# Shaping an antibody interface against the toxin RelE

The site considered here on RelE, a bacterial addiction module toxin, poses a problem of mixed chemistry. Nonpolar side chains lie among charged and polar ones, across strands, helices and the C-terminal tail. An antibody Fv must cover the former without stripping water from the latter and leaving them unpartnered.

Target sequence: MKVIGKGVINEFKAKHADARSQVDSWLAEAEAAVWETPAGVKQRYGSASIINSNVVFNIKGNAYRLWVKINYKNGVVLIKKAGTHNEYMKWSIE

Starting Fv: VH: EVKLVESGGGLVKPGGSLKLSCAASGFTLSRYTMSWIRQTPEKRLEWVATIKPLGDEKYYPDSVKGRFTISKDNARNTLYLQMSSLRSGDTALYYCTRLGEDPHSMDVWGQGTTVTVSS VL: DVLMTQTPLSLPVSLGDQASISCRSSQSLIYGDGDDDLEWYLQKPGQSPKLLIYKASNRVSGVPDRFSGSGSGTDFTLKISRVEAEDLGVYYCFQINGSTLTFGSGTKLEIK

This is the structural model for those sequences.
């Protein structure tokens, strides 16, 4: 997949050094992946929450959340937000 | 205008069941984290249930876990609370709430609907 | 679980007085980058609660500047510099910890 909006996770990693390894692993996997459907994402990331184009990944168990939009036809992942679980409770997802 | 309207409260016997509804208008319910908060006769505010926008994440305090179920119907823009095995301690005014966009928490509340659990 | 303790439970005042309400949590409310995730709500008589203060010290748009929040970690204060009749009601502190939502016991601000 082509991942855009990496500035979001770069800022997140600067704030949360304990999440850096898992975010870097997620990014490497996402860039190498060919996710054609939500089922493909769910197969690798069983705890991911998915509705339409929106996907919310767990990072470092339940400590952090990563919200992306995925265009499955064009193979694009747009990073929207990354934050703590408390911040995630207050995101509006479209 | 953004608005939440609760309904379905009433008098119920211990061990009984009741389903509350919360109609949302002026916004798309499926975009927001939604919660039920209750206010006891002693004026304490107690969290009861939360549902995340994606619908597959639901959270409850231990006091109601296994007895209460939060749900939503996105097509009807409506939130629900199914209550079962009701106890006298569940007597309260039940509010439907929207968690606002970050950094704000509950920015919209309904007027509440009263549930009385009595013999 | 996080316990939220408010003092006093009742605060009688004269109009124009300063009021001060305390909230203490059983554990730190600093999450992420060091922001205190503490909120204050006011419930006026016959109304639903309304958010006044978020992240310990930030006023919601439209809240008068006579309201100020302060504190960090476990100890928080809400001050009203000059109490008006419209400020009367019950004040609650509030926090989120993971998926758990917790309110303080409430402080009733009332006329002496």
């Amino acid at each position: 997949m082509k991942v855009i909006g990496k500035g979001v996770i770069n800022e997140f990693k600067a704030k949360h050094a304990d999440a850096r390894s898992q975010v870097d692993s997620w990014l490497a996997e996402a860039e190498a992946a060919v996710w054609e459907t939500p089922a493909g994402v769910k197969q690798r990331y069983g705890s991911a929450s998915i509705i339409n184009s929106n996907v919310v990944f767990n990072i470092k168990g339940n400590a952090y959340r990563l919200w992306v939009k995925i265009n499955y036809k064009n193979g694009v992942v747009l990073i929207k937000k990354a934050g703590t679980h408390n911040e995630y409770m207050k995101w509006s997802i479209e | 205008e953004v608005k939440l309207v609760e309904s379905g409260g009433g008098l119920v016997k211990p061990g009984g069941s009741l389903k509350l509804s919360c109609a949302a208008s002026g916004f798309t319910l499926s975009r927001y984290t939604m919660s039920w908060i209750r206010q006891t006769p002693e004026k304490r505010l107690e969290w009861v249930a939360t549902i995340k926008p994606l619908g597959d994440e639901k959270y409850y305090p231990d006091s109601v876990k296994g007895r209460f179920t939060i749900s939503k119907d996105n097509a009807r823009n409506t939130l629900y609370l199914q209550m079962s095995s009701l106890r006298s301690g569940d007597t309260a005014l039940y509010y439907c709430t929207r968690l606002g966009e970050d950094p704000h928490s509950m920015d919209v509340w309904g007027q509440g609907t009263t549930v009385t659990v009595s013999s | 679980d996080v316990l939220m303790t408010q003092t006093p439970l009742s605060l009688p005042v004269s109009l124009g007085d300063q009021a001060s309400i305390s909230c203490r949590s059983s554990q730190s409310l600093i999450y992420g980058d060091g922001d205190d995730d503490l909120e204050w709500y006011l419930q006026k008589p016959g109304q639903s609660p309304k958010l006044l203060i978020y992240k310990a010290s930030n006023r919601v748009s439209g809240v008068p500047d006579r309201f100020s929040g302060s504190g960090s970690g476990t100890d928080f204060t809400l001050k009203i510099s000059r109490v008006e009749a419209e400020d009367l009601g019950v004040y609650y502190c509030f926090q989120i910890n993971g998926s758990t939502l917790t309110f303080g016991s409430g402080t009733k601000l009332e006329i002496k």

All structures and binding outcomes here are computed predictions, not measurements. Binder residues carry H: or L: for the heavy or light chain, numbered sequentially along each, and target residues have no prefix. Each round modifies the incumbent, the best design so far, and is compared with it.

## 1. Position H:31

The first mutation is R to S at position H:31, in CDR-H1. The arginine hydrogen-bonds to S92, rests against I93 and E94, and pairs with the backbone of I93. Predicted binding is essentially unchanged, and the starting design stays. Serine keeps only the backbone bond, suggesting that the side-chain contacts are dispensable here.

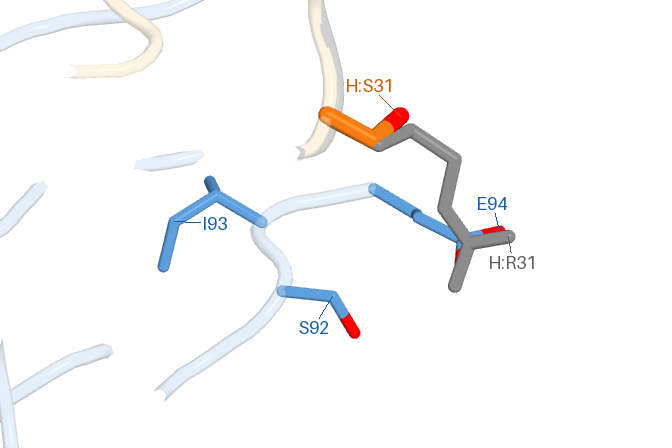
R to S at H:31 near S92, I93 and E94, with the old side chain gray, the new one orange and target residues blue. Throughout, dashed lines are the polar contacts of just the one model drawn; some don't hold up in repeat predictions, and the text doesn't count them.

## 2. Position H:54

Next comes L to F at position H:54, where the CDR-H2 leucine lies against S49, I51 and V56. The variant is expected to bind about equally well and is not retained. The ring also reaches I50 and I93, but L:D33 now sits near the like-charged E87, which may offset any gain.

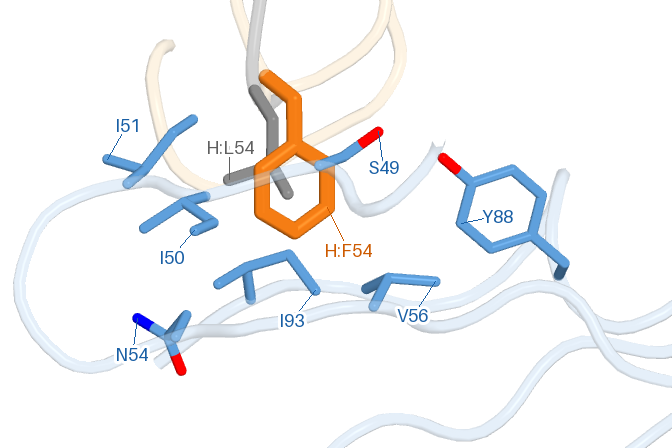
L to F at H:54 among S49, I50, I51, N54, V56, Y88 and I93.

## 3. Position H:58

K to I at position H:58 replaces a lysine with no persistent target contact. Predicted binding holds steady, as does the incumbent. Isoleucine finds no partner either, so this side chain probably matters little to the interface.

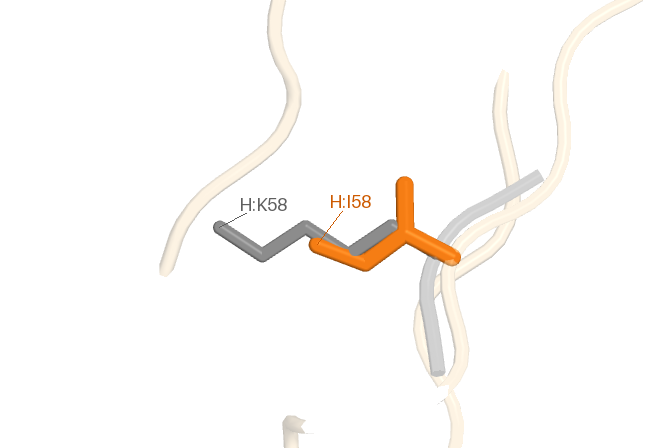
K to I at H:58, with no target residue close enough to draw.

## 4. Position L:33

In CDR-L1, D to R at position L:33 reverses a charge that rests against K15. No appreciable change in binding is predicted, and aspartate stays. Arginine touches K15 too, so this contact seems insensitive to charge.

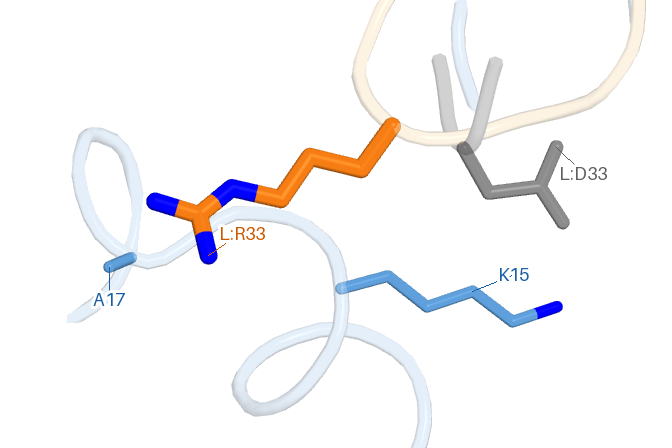
D to R at L:33 near K15 and A17.

## 5. Position H:104

H to D at position H:104 alters a CDR-H3 histidine that only grazes K90. The mutation is predicted to diminish binding and is dropped. No reliable pose emerges, so contacts cannot explain the loss; an acid near a lysine is evidently no guarantee of a useful pairing.

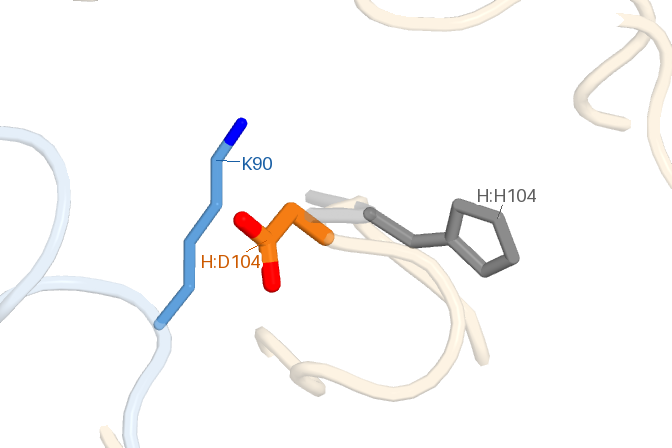
H to D at H:104 beside K90.

## 6. Position H:52

The mutation is K to M at position H:52. The lysine lies against Y88 and M89 and hydrogen-bonds to their backbone. This variant is expected to be a much stronger binder and becomes the incumbent.

Methionine keeps the packing without those bonds. H:L54 gains I50, while the hydrogen bonds from H:E101 to S92 and H:P103 to K90 disappear. Burying the lysine's charge probably costs more than its bonds repay, whereas methionine offers similar reach and is cheaper to remove from water.

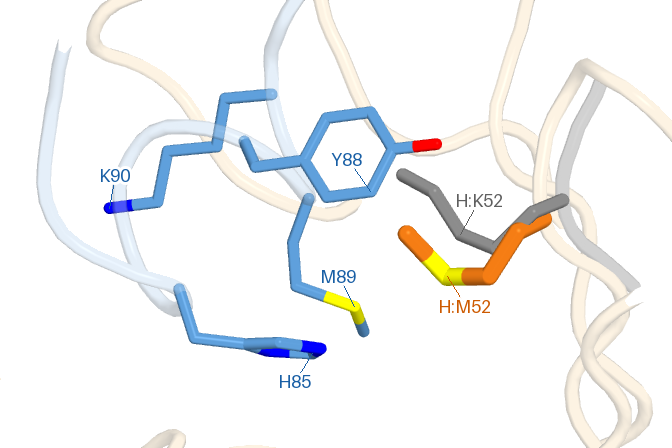
K to M at H:52 beside H85, Y88, M89 and K90.

## 7. Position H:54

L to F at position H:54 is now tried alongside H:M52, with the leucine touching S49, I50 and I51. In this setting it is predicted to boost binding, and it is carried forward.

The ring adds N54, V56 and I93, bridging the strands and the tail. H:P53 gains Y88 and H:Y32 bonds to S92, although some contacts to S49, H85 and N86 lapse elsewhere. The contrast with round 2 suggests that methionine lets the loop settle where a larger nonpolar face pays off.

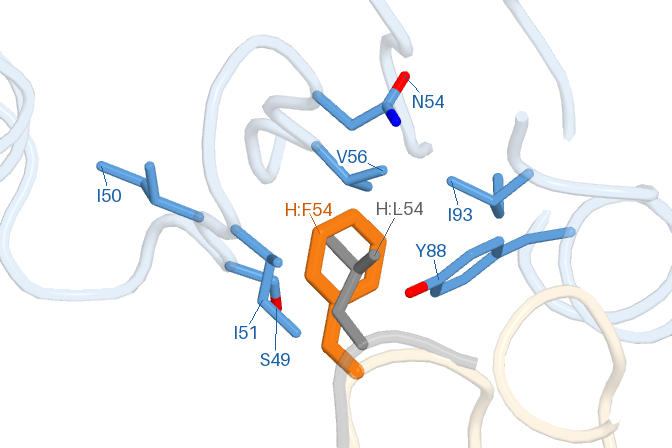
L to F at H:54 facing S49, I50, I51, N54, V56, Y88 and I93.

## 8. Position H:105

S to R at position H:105 enlarges a residue that barely reaches K90. A much weaker binder is expected, so serine remains. Arginine makes no lasting target contact, and both the H:D102 backbone bond to K90 and the H:Y32 bond to S92 are lost. Its bulk, or its positive charge near K90, may displace CDR-H3.

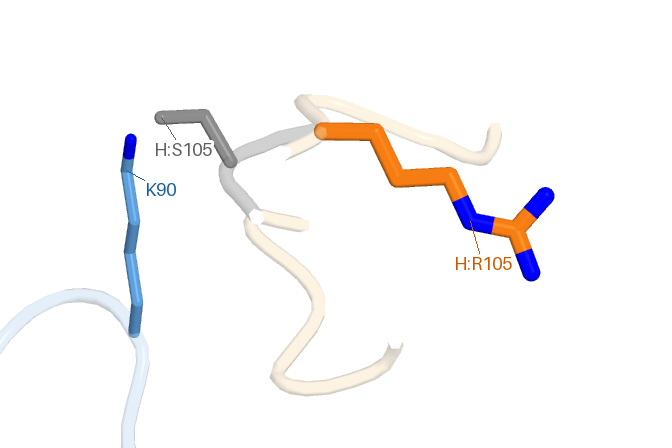
S to R at H:105 near K90.

## 9. Position H:32

Y to F at position H:32 removes the hydroxyl from a tyrosine that touches and hydrogen-bonds to S92. Binding is predicted to stay level, and tyrosine is kept. Phenylalanine still rests on S92 without the bond, which implies that the hydroxyl contributes little.

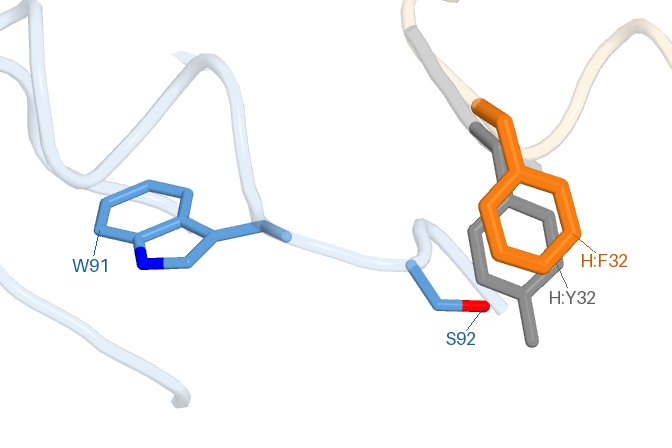
Y to F at H:32 beside W91 and S92.

## 10. Positions H:102 and L:34

This round combines D to G at position H:102 with G to D at position L:34. The aspartate packs against K90 and pairs with its backbone; the glycine has no regular target contact. Together the mutations are predicted to boost binding, and both enter the incumbent.

H:G102 preserves the backbone bond, and L:D34 forms a salt bridge with K15. Nearby, L:Y31 gains A63 and L:D33 bonds to T84, while H:R31 replaces H:Y32 in bonding to S92. The new charge pair may anchor CDR-L1, or glycine may relax CDR-H3, but neither mutation is tested alone.

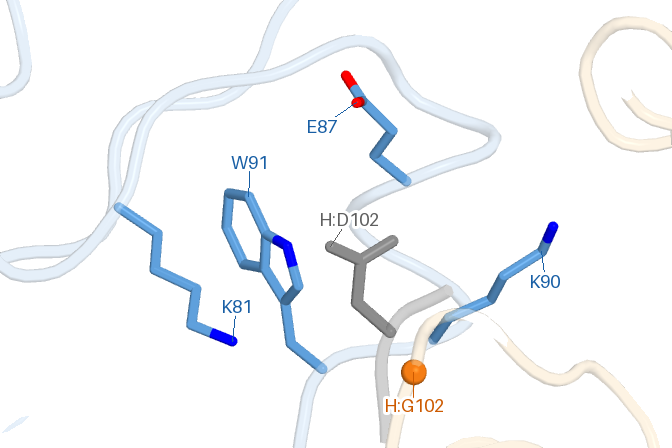
D to G at H:102 near K81, E87, K90 and W91.

## 11. Position L:37

D to L at position L:37 replaces an aspartate that forms a salt bridge with K90. The result is expected to be a weaker binder and is set aside. Leucine merely brushes N86. K90 gains a hydrogen bond from H:S105, but a neutral partner apparently cannot make up for the lost countercharge.

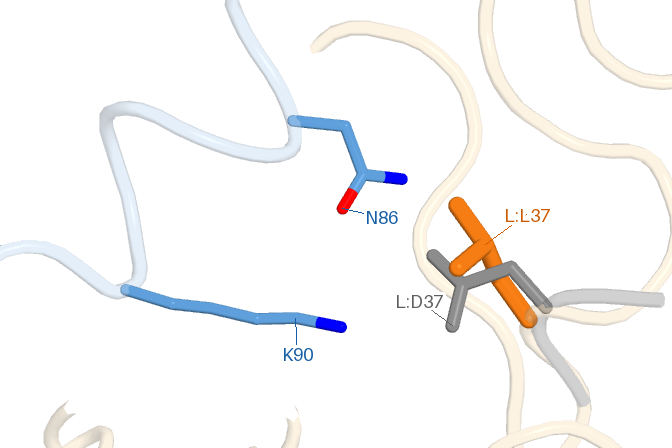
D to L at L:37 beside N86 and K90.

## 12. Position H:31

The mutation is R to E at position H:31. The arginine has its original contacts with S92, I93 and E94, now including a salt bridge to E94. The reversal is predicted to diminish binding sharply and is rejected. No dependable pose is obtained, but repulsion from E94 is a plausible cause. Since serine is tolerated in round 1, albeit in another background, avoiding an acid may matter more than having a base.

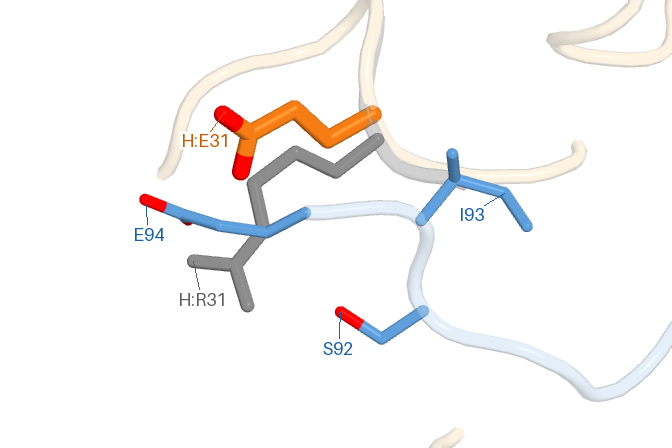
R to E at H:31, with the variant laid onto the earlier design's pose beside S92, I93 and E94.

## 13. Position H:53

P to L at position H:53 changes a proline seated against Y88 and I93. The variant is expected to be a far weaker binder, and proline stays. Leucine touches the same residues, yet H:M52 loses H85, and H:R31 loses its bond to S92 and its salt bridge to E94. Proline's compact, rigid ring probably holds CDR-H2 in a shape that lets its neighbors fit.

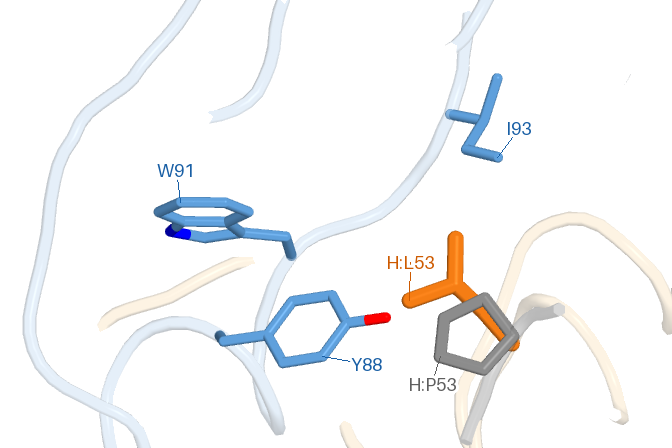
P to L at H:53 beside Y88, W91 and I93.

## 14. Position L:99

In CDR-L3, S to H at position L:99 alters a serine that only skims H85 and M89. The prediction is for similar binding, leaving the incumbent in place. Histidine is equally marginal, and a backbone bond gained between L:G98 and H85 brings no evident benefit.

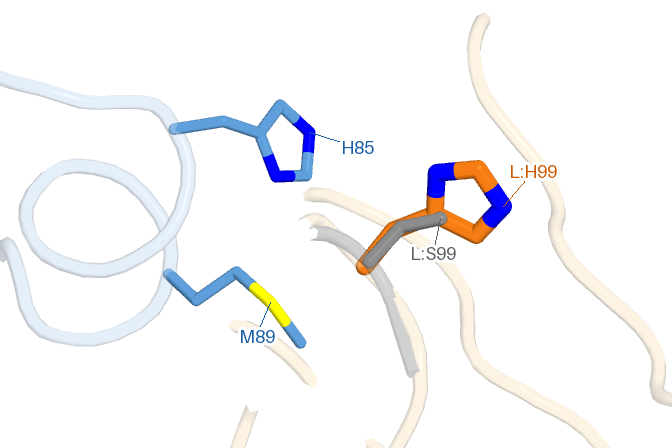
S to H at L:99 near H85 and M89.

## 15. Position H:54

F to L at position H:54 restores the starting residue in place of a ring that covers S49, I50, I51, N54, V56 and I93. This is predicted to diminish binding greatly, so phenylalanine is retained.

Leucine keeps only S49, I51 and N54. H:P53 also loses Y88, and H:M52 and H:Y59 lose H85; new hydrogen bonds to Y88 and K90 do not compensate. Read with rounds 2 and 7, this suggests that the ring supports the packing of the whole loop once its surroundings suit it.

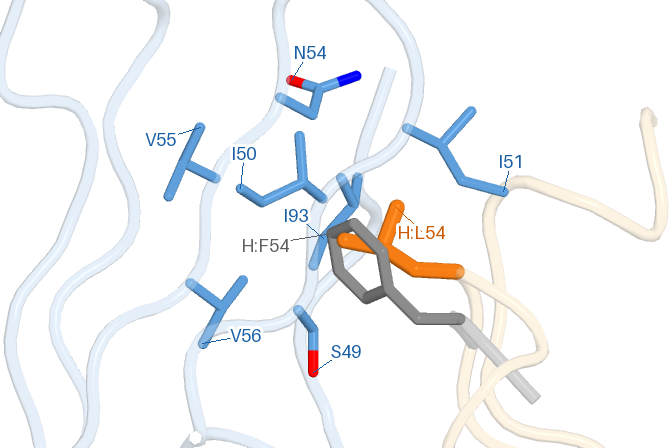
F to L at H:54 among S49, I50, I51, N54, V55, V56 and I93.

## What the target asks of a binder

The best design carries H:M52, H:F54, H:G102 and L:D34, and is expected to be a much stronger binder than the starting Fv.

Its sequence: VH: EVKLVESGGGLVKPGGSLKLSCAASGFTLSRYTMSWIRQTPEKRLEWVATIMPFGDEKYYPDSVKGRFTISKDNARNTLYLQMSSLRSGDTALYYCTRLGEGPHSMDVWGQGTTVTVSS VL: DVLMTQTPLSLPVSLGDQASISCRSSQSLIYGDDDDDLEWYLQKPGQSPKLLIYKASNRVSGVPDRFSGSGSGTDFTLKISRVEAEDLGVYYCFQINGSTLTFGSGTKLEIK

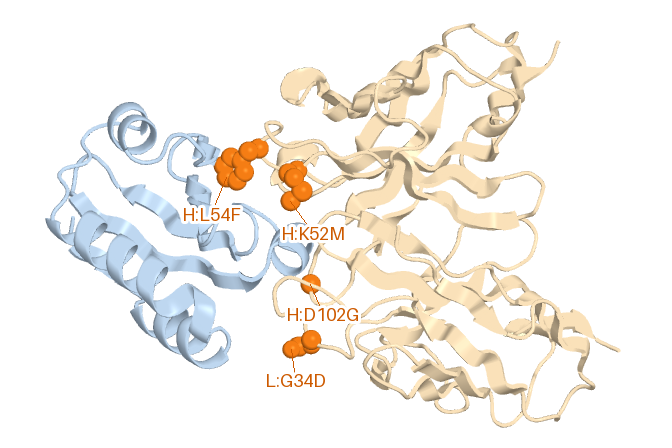
The whole final complex, with the target pale blue, the binder pale orange and side chains that differ from the start as orange spheres.

The predictions favor a nonpolar core in CDR-H2: flexible, uncharged methionine at H:52 against Y88 and M89, proline at H:53, and, in that setting, an aromatic ring at H:54 spanning I50, I51, V56 and I93.

Around this core they favor an acid at L:37 for K90 and, as a pair, glycine at H:102 with aspartate at L:34 facing K15. Backbone bonds to N86, M89, K90 and I93 and a salt bridge from H:E57 to R65 complete the modelled interface, though their worth is not isolated. H:32, H:58, L:33 and L:99 tolerate the substitutions tried.

The predictions argue against lysine at H:52, leucine at H:53 or L:37, acids at H:31 or H:104, and arginine at H:105. Overall, they reward close nonpolar fit and suitably placed charges more than additional hydrogen bonds.